Designing a nanobody against a Hyphomicrobiales transcriptional regulator

An arginine stands out at this site on the target, a transcriptional regulator from Hyphomicrobiales. It follows two prolines and a leucine, placing a positive charge beside a hydrophobic patch. All structures and binding outcomes here came from computational prediction, and none was measured experimentally.

Target sequence: MSELDDMRDALRRAIRKAGGPSVIGLAAGISQQAVGQWEICPPLRVLIVERCSGVSRYELRPDLYPLEGAPGAAGHEMQAPNGAAA

Starting nanobody, 124 residues: QVQLQQSGGGLVQAGGSLRLSCAASGRTVSDYDMGWFRQAPGKEREFVGGITAGSGATTYADSVRGRFTISRDDAKATVYLQMNSLKPEDTAVYYCATDGGGGGGGSPSGEIIWGQGTQVTVSS

Folding the sequences together gives this model.
């Protein structure tokens, strides 16, 4: 299973635990159809989804929210700040 | 492709205020999620706050809630981070960020675009 597959699974679990895509859509101010299009949690909605679902930011987007104490783990693909838009 | 140009950082004494700016060329900023992250030396990157496309609902990290405010101005294509009651632990490079392409509903692929970073230093 890839890290991308793990993020996909985390989002599906979050939608289920929240009670469906309409719950997340209401909290985020968007339609449930928009939530239904998400493959992984959008980068700036992670905390909203965590709040609705109890699925942690570290599971939803480990690339954006690395776990503290991981000793230089090469397994995280971080979208590191690059100094300028690409 | 959108580019984010940041400005407004600097050195300030504890208790002071600063406003950071993030200009988004080629976008109506109210049509996209916009947000701020920060990273202090030797520490992990930390979410600071965000403003949602359309509605403008804001979300803040607990460490800054009540002290920092995000706003946007479509006429100037700019998002602001107003930082009040600054503390030495707020010292960091601040990065603005935006959703890579999902419009008001969020990017299905989860892409993010980063600004160049702005140093904020809060002296005691």
């Amino acid at each position: 299973m890839s890290e991308l597959d793990d993020m996909r699974d985390a989002l599906r679990r979050a939608i289920r635990k929240a009670g469906g895509p309409s719950v997340i859509g209401l909290a985020a101010g968007i339609s449930q159809q928009a939530v239904g299009q998400w493959e992984i949690c959008p980068p700036l909605r992670v905390l909203i989804v965590e709040r609705c679902s109890g699925v942690s930011r570290y599971e939803l987007r480990p690339d954006l929210y690395p776990l503290e104490g991981a000793p230089g783990a090469a397994g995280h693909e971080m979208q590191a700040p690059n100094g300028a838009a690409a | 492709q959108v580019q984010l140009q940041q400005s407004g950082g600097g050195l300030v004494q504890a208790g002071g205020s600063l406003r950071l700016s993030c200009a988004a060329s080629g976008r109506t900023v109210s049509d996209y999620d916009m947000g701020w992250f920060r990273q202090a030396p030797g520490k992990e990157r930390e979410f600071v706050g965000g403003i949602t496309a359309g509605s403008g609902a804001t979300t803040y990290a607990d460490s800054v809630r009540g002290r920092f405010t995000i706003s946007r101005d479509d006429a100037k294509a700019t998002v602001y981070l107003q930082m009040n009651s600054l503390k030495p632990e707020d010292t960091a490079v601040y990065y603005c960020a935006t959703d890579g392409g999902g419009g008001g509903g969020g990017s299905p692929s989860g892409e993010i675009i980063w600004g160049q970073g702005t140093q904020v230093t809060v002296s005691s």

Numbering runs sequentially along each chain, without an antibody scheme. Initially, binder Asp33 in CDR1 formed a salt bridge with that arginine, target Arg45, and lay against target Leu44. The glycine-rich CDR3 made backbone hydrogen bonds to target Trp38, Glu39, Arg45 and Arg61, while framework Phe37 and Phe47 added hydrophobic contacts. Each trial made substitutions in the template, the best binder so far, which was replaced only by a higher-ranking variant.

Trial 1. G104F/G105M left predicted affinity about the same. These CDR3 glycines had made backbone hydrogen bonds to target Arg45 and Trp38, respectively. Both bonds disappeared, and the new side chains only grazed the target, Phe104 at Gly29, Ile30 and Arg45, and Met105 at Gln37. The contacts do not explain why the loss cost so little.

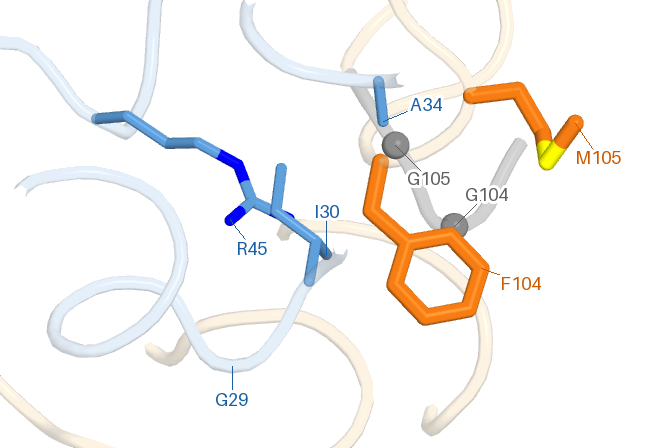
G104F and G105M near target Gly29, Ile30, Ala34 and Arg45, with old side chains gray, new ones orange and target residues blue. These views use one predicted model apiece and draw its polar contacts as dashes; the discussion ignores those that don't recur across predictions.

Trial 2. G35R/G106S/S109T was predicted to diminish binding sharply, and the variant could not be placed reliably. Binder Gly35 in CDR1 had brushed target Leu44, while Gly106 and Ser109 had lightly touched the target loop around Trp38 and Glu39. A long, charged arginine plausibly suited the leucine poorly, although its effect was not isolated.

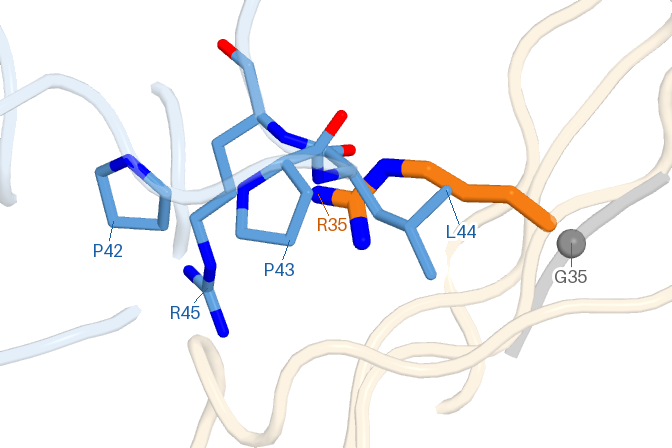
G35R overlaid on the template's pose, beside target Pro42, Pro43, Leu44 and Arg45.

Trial 3. T52P/A97G/G110A ranked lower, with an uncertain binding mode. Binder Thr52 in CDR2 had skimmed target Ala28 and Ile48, Ala97 had skimmed target Leu44, and the Gly110 backbone had bonded to target Arg61. Proline restricts a backbone and glycine permits unusual angles, so any of these changes might have reshaped a loop.

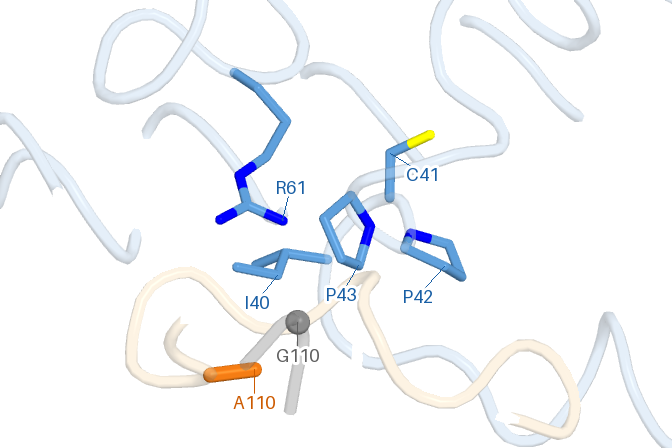
G110A overlaid on the template's pose, near target Ile40, Cys41 and Arg61.

Trial 4. Predicted affinity was lower for D33S/G35Y/G106Q, and no dependable complex emerged. Serine lacks the charge with which binder Asp33 had paired with target Arg45. Tyr35 also put a ring where glycine had sat near target Leu44, and Gln106 enlarged a marginal CDR3 contact. Lost charge and crowding were both plausible causes.

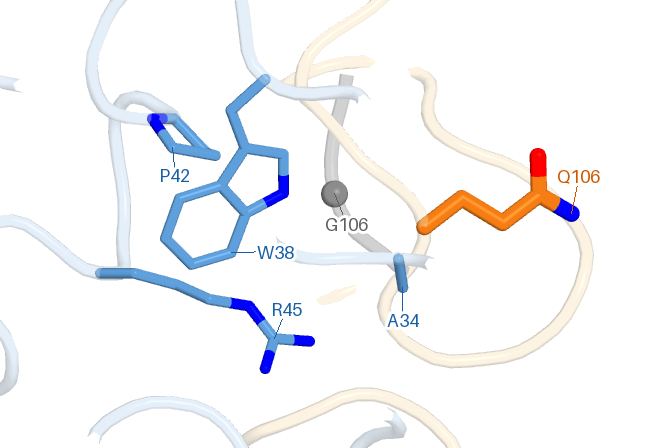
G106Q overlaid on the template's pose, near target Ala34, Trp38, Pro42 and Arg45.

Trial 5. G35D/S109N/G110D ranked far lower, leaving the pose unresolved. Asp35 brought a charge toward hydrophobic target Leu44, and Asn109 altered a light contact with target Glu39 and Ile40. Asp110 might seem a natural partner for target Arg61, but the original bond came from the binder's backbone, whose shape may have depended on glycine.

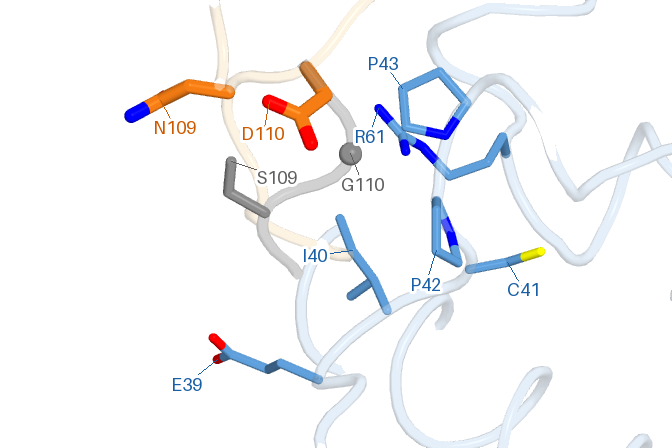
G110D and S109N near target Glu39, Ile40 and Arg61.

Trial 6. A53W/P108A/I112F was predicted to diminish binding, and its orientation was uncertain. Binder Ala53 had just reached target Arg45, Pro108 had shared a backbone hydrogen bond with target Glu39, and Ile112 had rested against target Pro43. The aromatic rings may have been too bulky, or losing proline may have loosened CDR3.

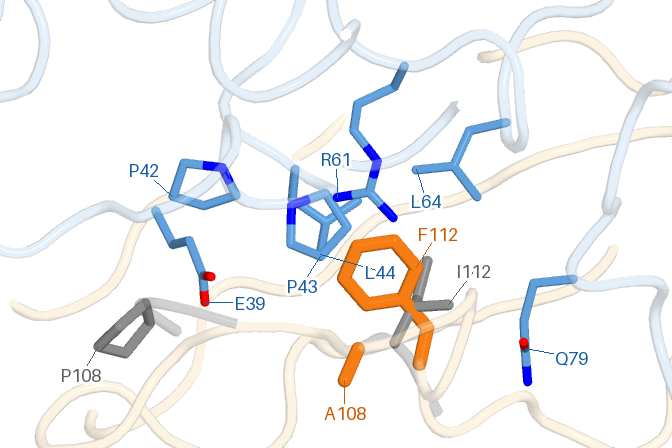
I112F and P108A overlaid on the template's pose, near target Glu39, Pro43 and Leu44.

Trial 7. With V29A/G106S, predicted affinity was essentially unchanged. Binder position 29 had no persistent target contact before or after. Ser106 gained a hydrogen bond to target Gln37, while binder Gly104 lost its bond to target Arg45, perhaps an even trade. This tolerance of serine pointed toward the other substitutions in trial 2.

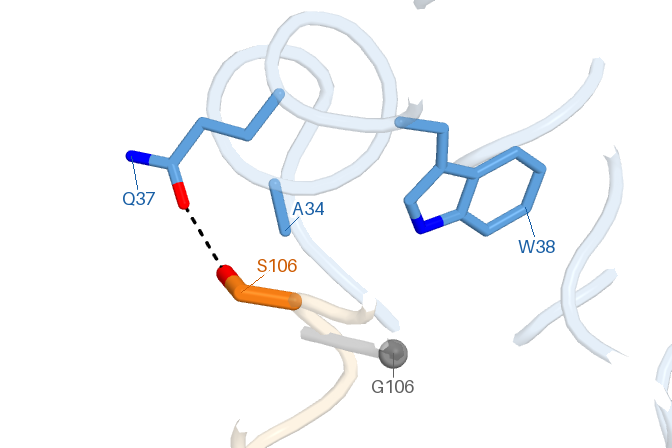
G106S near target Ala34, Gln37 and Trp38, with the template overlaid on the new pose.

Trial 8. A97G/I112V ranked lower and gave no trustworthy pose. Each substitution removed a carbon from CDR3, where binder Ala97 had approached target Leu44 and Ile112 had met target Pro43. These neighboring hydrophobic target residues may have needed more cover than the shortened side chains could provide.

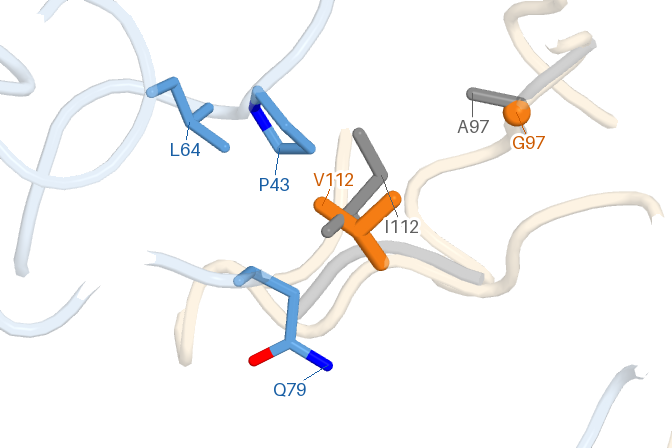
I112V and A97G overlaid on the template's pose, near target Pro43 and Leu64.

Trial 9. Predicted affinity was much lower for D33G/G106S/S109P, whose placement was unreliable. Gly33 removed the side chain that had engaged target Leu44 and Arg45, and Pro109 constrained the binder's backbone beside target Glu39 and Ile40. Since Ser106 had been tolerated, these two were the likelier causes.

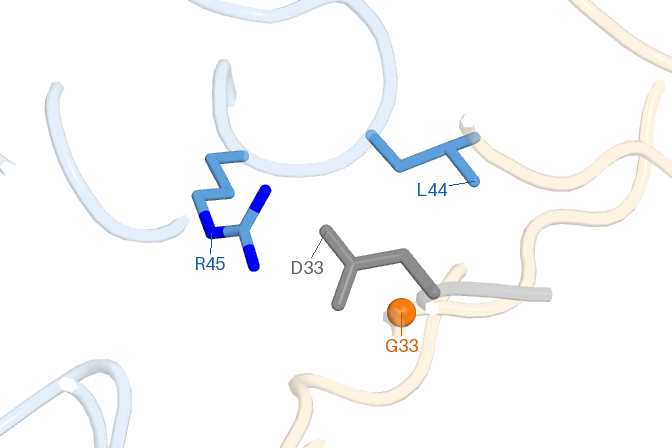
D33G beside target Leu44 and Arg45.

Trial 10. D33F/M34W/D99I was predicted to diminish binding greatly, and no convincing complex formed. Phe33 could not keep the salt bridge to target Arg45. Trp34 and Ile99 replaced binder residues that had only skirted target Leu44 and, for Asp99, the preceding prolines. Extra hydrophobic bulk apparently could not compensate, and may itself have crowded the site.

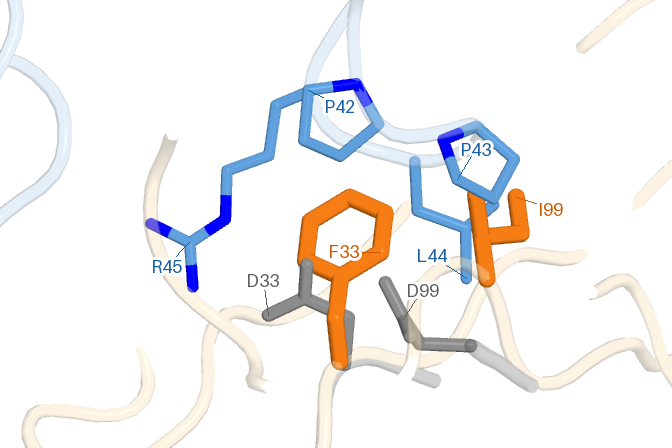
D33F and D99I overlaid on the template's pose, beside target Pro42, Pro43, Leu44 and Arg45.

Trial 11. G35R/G104L ranked far lower, without a settled pose. Leu104 replaced the glycine whose backbone had bonded to target Arg45, but the larger phenylalanine had been accepted there in trial 1. Suspicion therefore fell on binder Arg35, again introduced beside target Leu44.

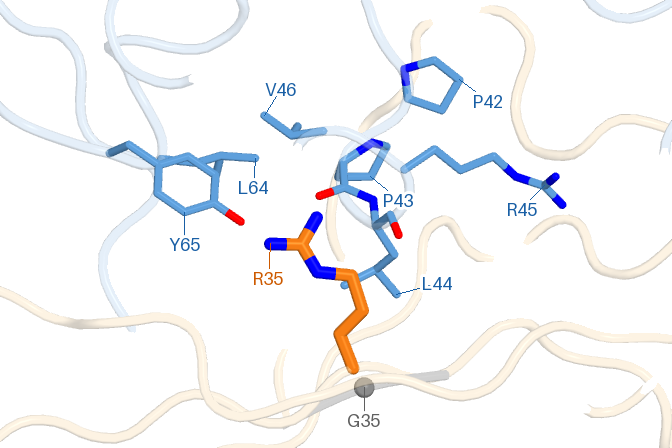
G35R overlaid on the template's pose, near target Pro43, Leu44, Arg45 and Tyr65.

Trial 12. D33N/T59L/G104R gave much lower predicted affinity and an ill-defined complex. Asparagine kept the shape of binder Asp33 without its charge, while Arg104 added a positive charge near target Arg45. Both could have made that arginine harder to accommodate. Leu59 also changed a CDR2 contact with target Leu47, with unknown effect.

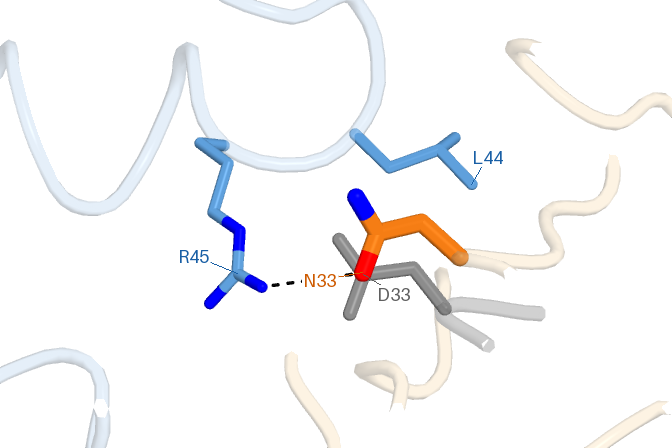
D33N beside target Leu44 and Arg45.

Trial 13. D33E/G105S/G106Y ranked lower, and its binding mode stayed unclear. Glu33 preserved the negative charge on a longer side chain, so pairing with target Arg45 may have required aspartate's reach. Alternatively, Ser105 and Tyr106 may have disturbed the binder's glycine run, where Gly105 had bonded to target Trp38.

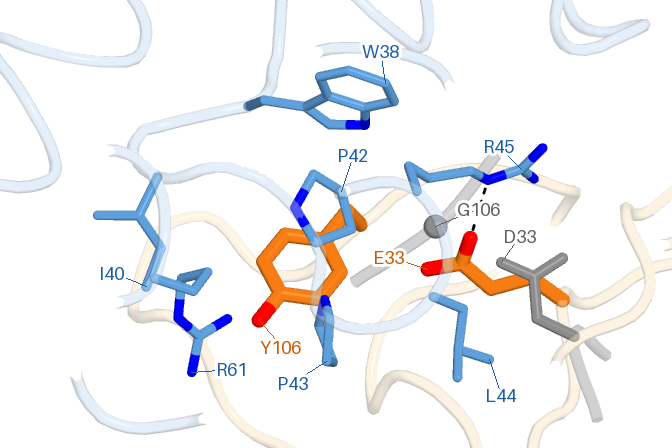
G106Y and D33E near target Trp38, Pro42, Leu44 and Arg45.

Trial 14. G106Y/P108I ranked about level with the template. Tyr106 settled against target Ala34 and Gln37, and binder Ser107 gained contact with target Pro42. However, Ile108 lost proline's backbone bond to target Glu39, and binder Gly104 lost its bond to target Arg45. The gains and losses seemed to cancel, and the starting design remained the template.

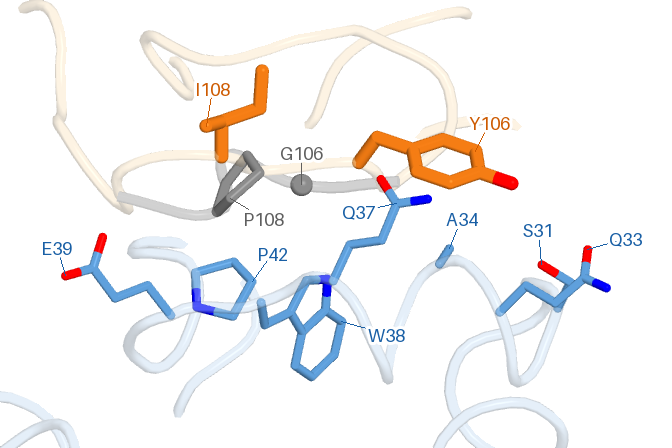
P108I and G106Y near target Ala34, Gln37, Trp38 and Glu39.

Trial 15. T52I/G104D was predicted to boost binding. Where Thr52 had made only glancing contact, Ile52 fitted against target Arg45 and Ile48, a sensible setting for a nonpolar side chain. Asp104 retained the backbone bond to target Arg45, and framework Trp114 gained contact with target Leu64. Neither substitution was tested alone, and both entered the template.

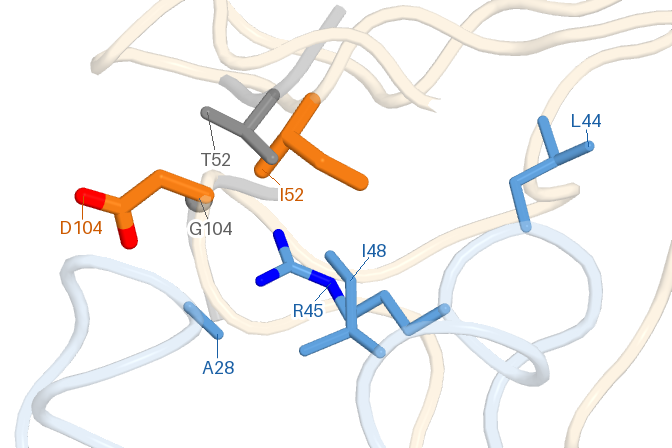
T52I and G104D near target Ala28, Leu44, Arg45 and Ile48.

Trial 16. Predicted affinity was higher with S55I/A57L/D99G. In CDR2, Ile55 met target Gly29, and Leu57 reached target Ile48 where alanine had made no lasting contact. Gly99 largely withdrew from target Pro43, removing a charge from a nonpolar surface. Binder Asp104 gained contact with target Ile30 and Ala34, and Phe37 with target Leu64. Meanwhile, binder Ile52 lost target Arg45, Ile112 lost target Leu64, and Gly105 lost its bond to target Trp38. The wider hydrophobic cover probably helped outweigh these losses, and all three substitutions were carried forward.

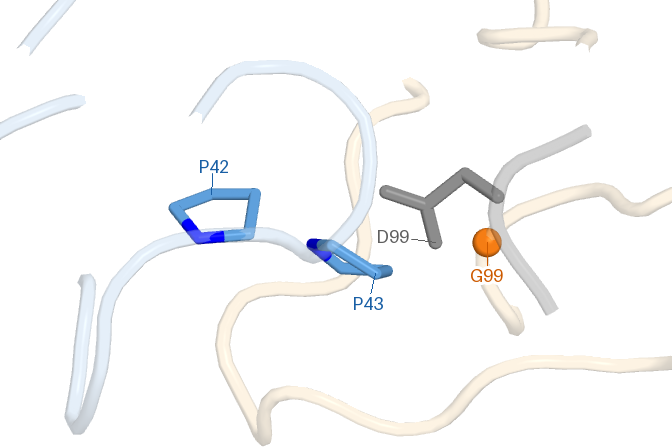
D99G beside target Pro42 and Pro43.

Trial 17. G35N/I52Q/G110A ranked far lower and could not be positioned with confidence. Gln52 put a polar amide where isoleucine had covered target Ala28 and Ile48. The other substitutions again replaced the binder glycines beside target Leu44 and Arg61, so all three were plausible liabilities.

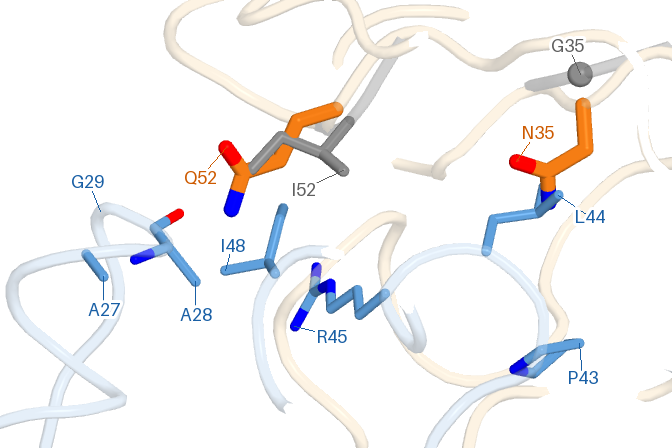
I52Q and G35N overlaid on the template's pose, near target Ala28, Leu44 and Ile48.

Trial 18. A97V/D104V/I112L was predicted to boost binding. Val97 made firm contact with target Leu44, and Leu112 spanned target Pro43 and Leu44. Val104 kept the backbone bond to target Arg45 but gave up aspartate's salt bridge to it, its hydrogen bond to target Trp38 and its contacts with target Ile30 and Ala34. Binder Ile55 gained target Ala28, while Phe37 lost target Leu44 and Pro108 lost contact with target Trp38. Closer CDR3 packing around the leucine plausibly outweighed the losses, and this variant became the template.

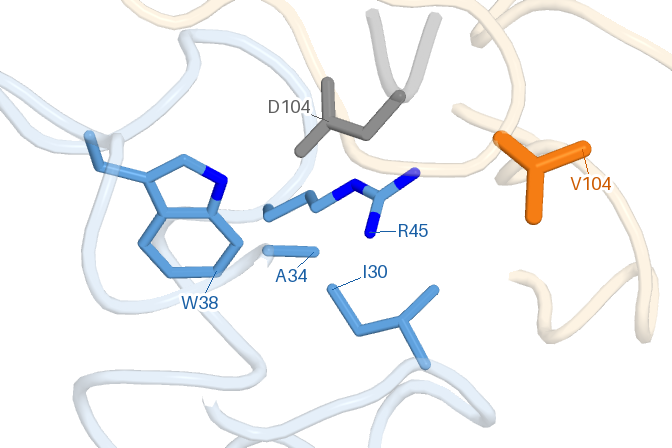
D104V near target Ile30, Ala34, Trp38 and Arg45.

Trial 19. I55L/G105R/L112G made predicted affinity much lower, with no reliable pose. Gly112 removed the side chain covering target Pro43 and Leu44. Arg105 replaced a glycine whose backbone had regained its bond to target Trp38, and Leu55 altered the branching against target Ala28 and Gly29. Losing hydrophobic cover was a likely, though unisolated, cause.

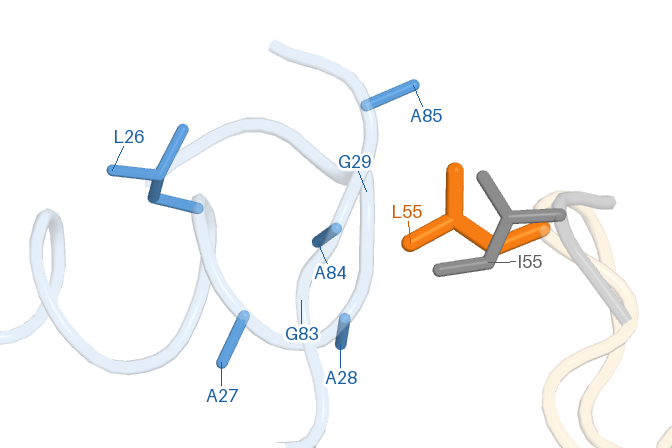
I55L overlaid on the template's pose, near target Ala27, Ala28 and Gly29.

The best design came from trial 18 and carried T52I/S55I/A57L/A97V/D99G/G104V/I112L relative to the start. It ranked far higher than the starting nanobody, and its interface was predicted with confidence.

Final sequence: QVQLQQSGGGLVQAGGSLRLSCAASGRTVSDYDMGWFRQAPGKEREFVGGIIAGIGLTTYADSVRGRFTISRDDAKATVYLQMNSLKPEDTAVYYCVTGGGGGVGGSPSGELIWGQGTQVTVSS

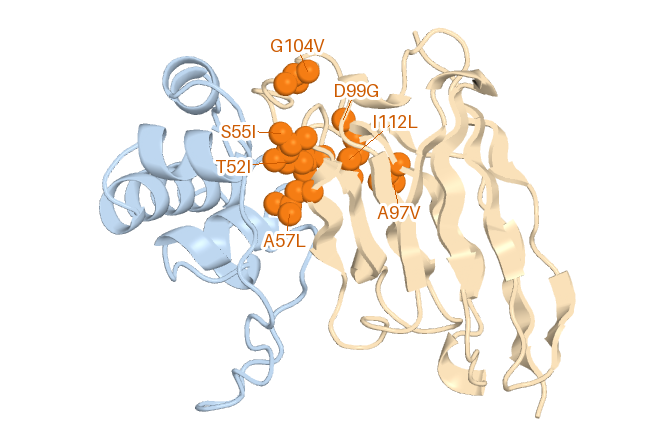
The whole final complex, with the target pale blue, the binder pale orange and side chains that differ from the start as orange spheres.

For this target, the predictions favor a binder that pairs with Arg45 and covers the nonpolar surface around it. Binder Asp33 supplied the salt bridge. Val97 and Leu112, with framework Phe47, surrounded target Leu44, while Ile52, Ile55 and Leu57 covered the patch formed by target Ala28, Gly29 and Ile48. Medium-sized aliphatic side chains appeared to suit both regions. CDR3 added backbone hydrogen bonds from Val104, Gly105, Pro108 and Gly110 to target Arg45, Trp38, Glu39 and Arg61, respectively, so its shape probably mattered more than its charge.

The predictions argue against replacing binder Asp33, Gly35, Ser109 or Gly110, shrinking positions 97 or 112, or putting glutamine or proline at 52. Every such variant ranked lower, although each carried other substitutions, so these cautions remain inferences. Binder positions 104 and 106 accepted more varied side chains.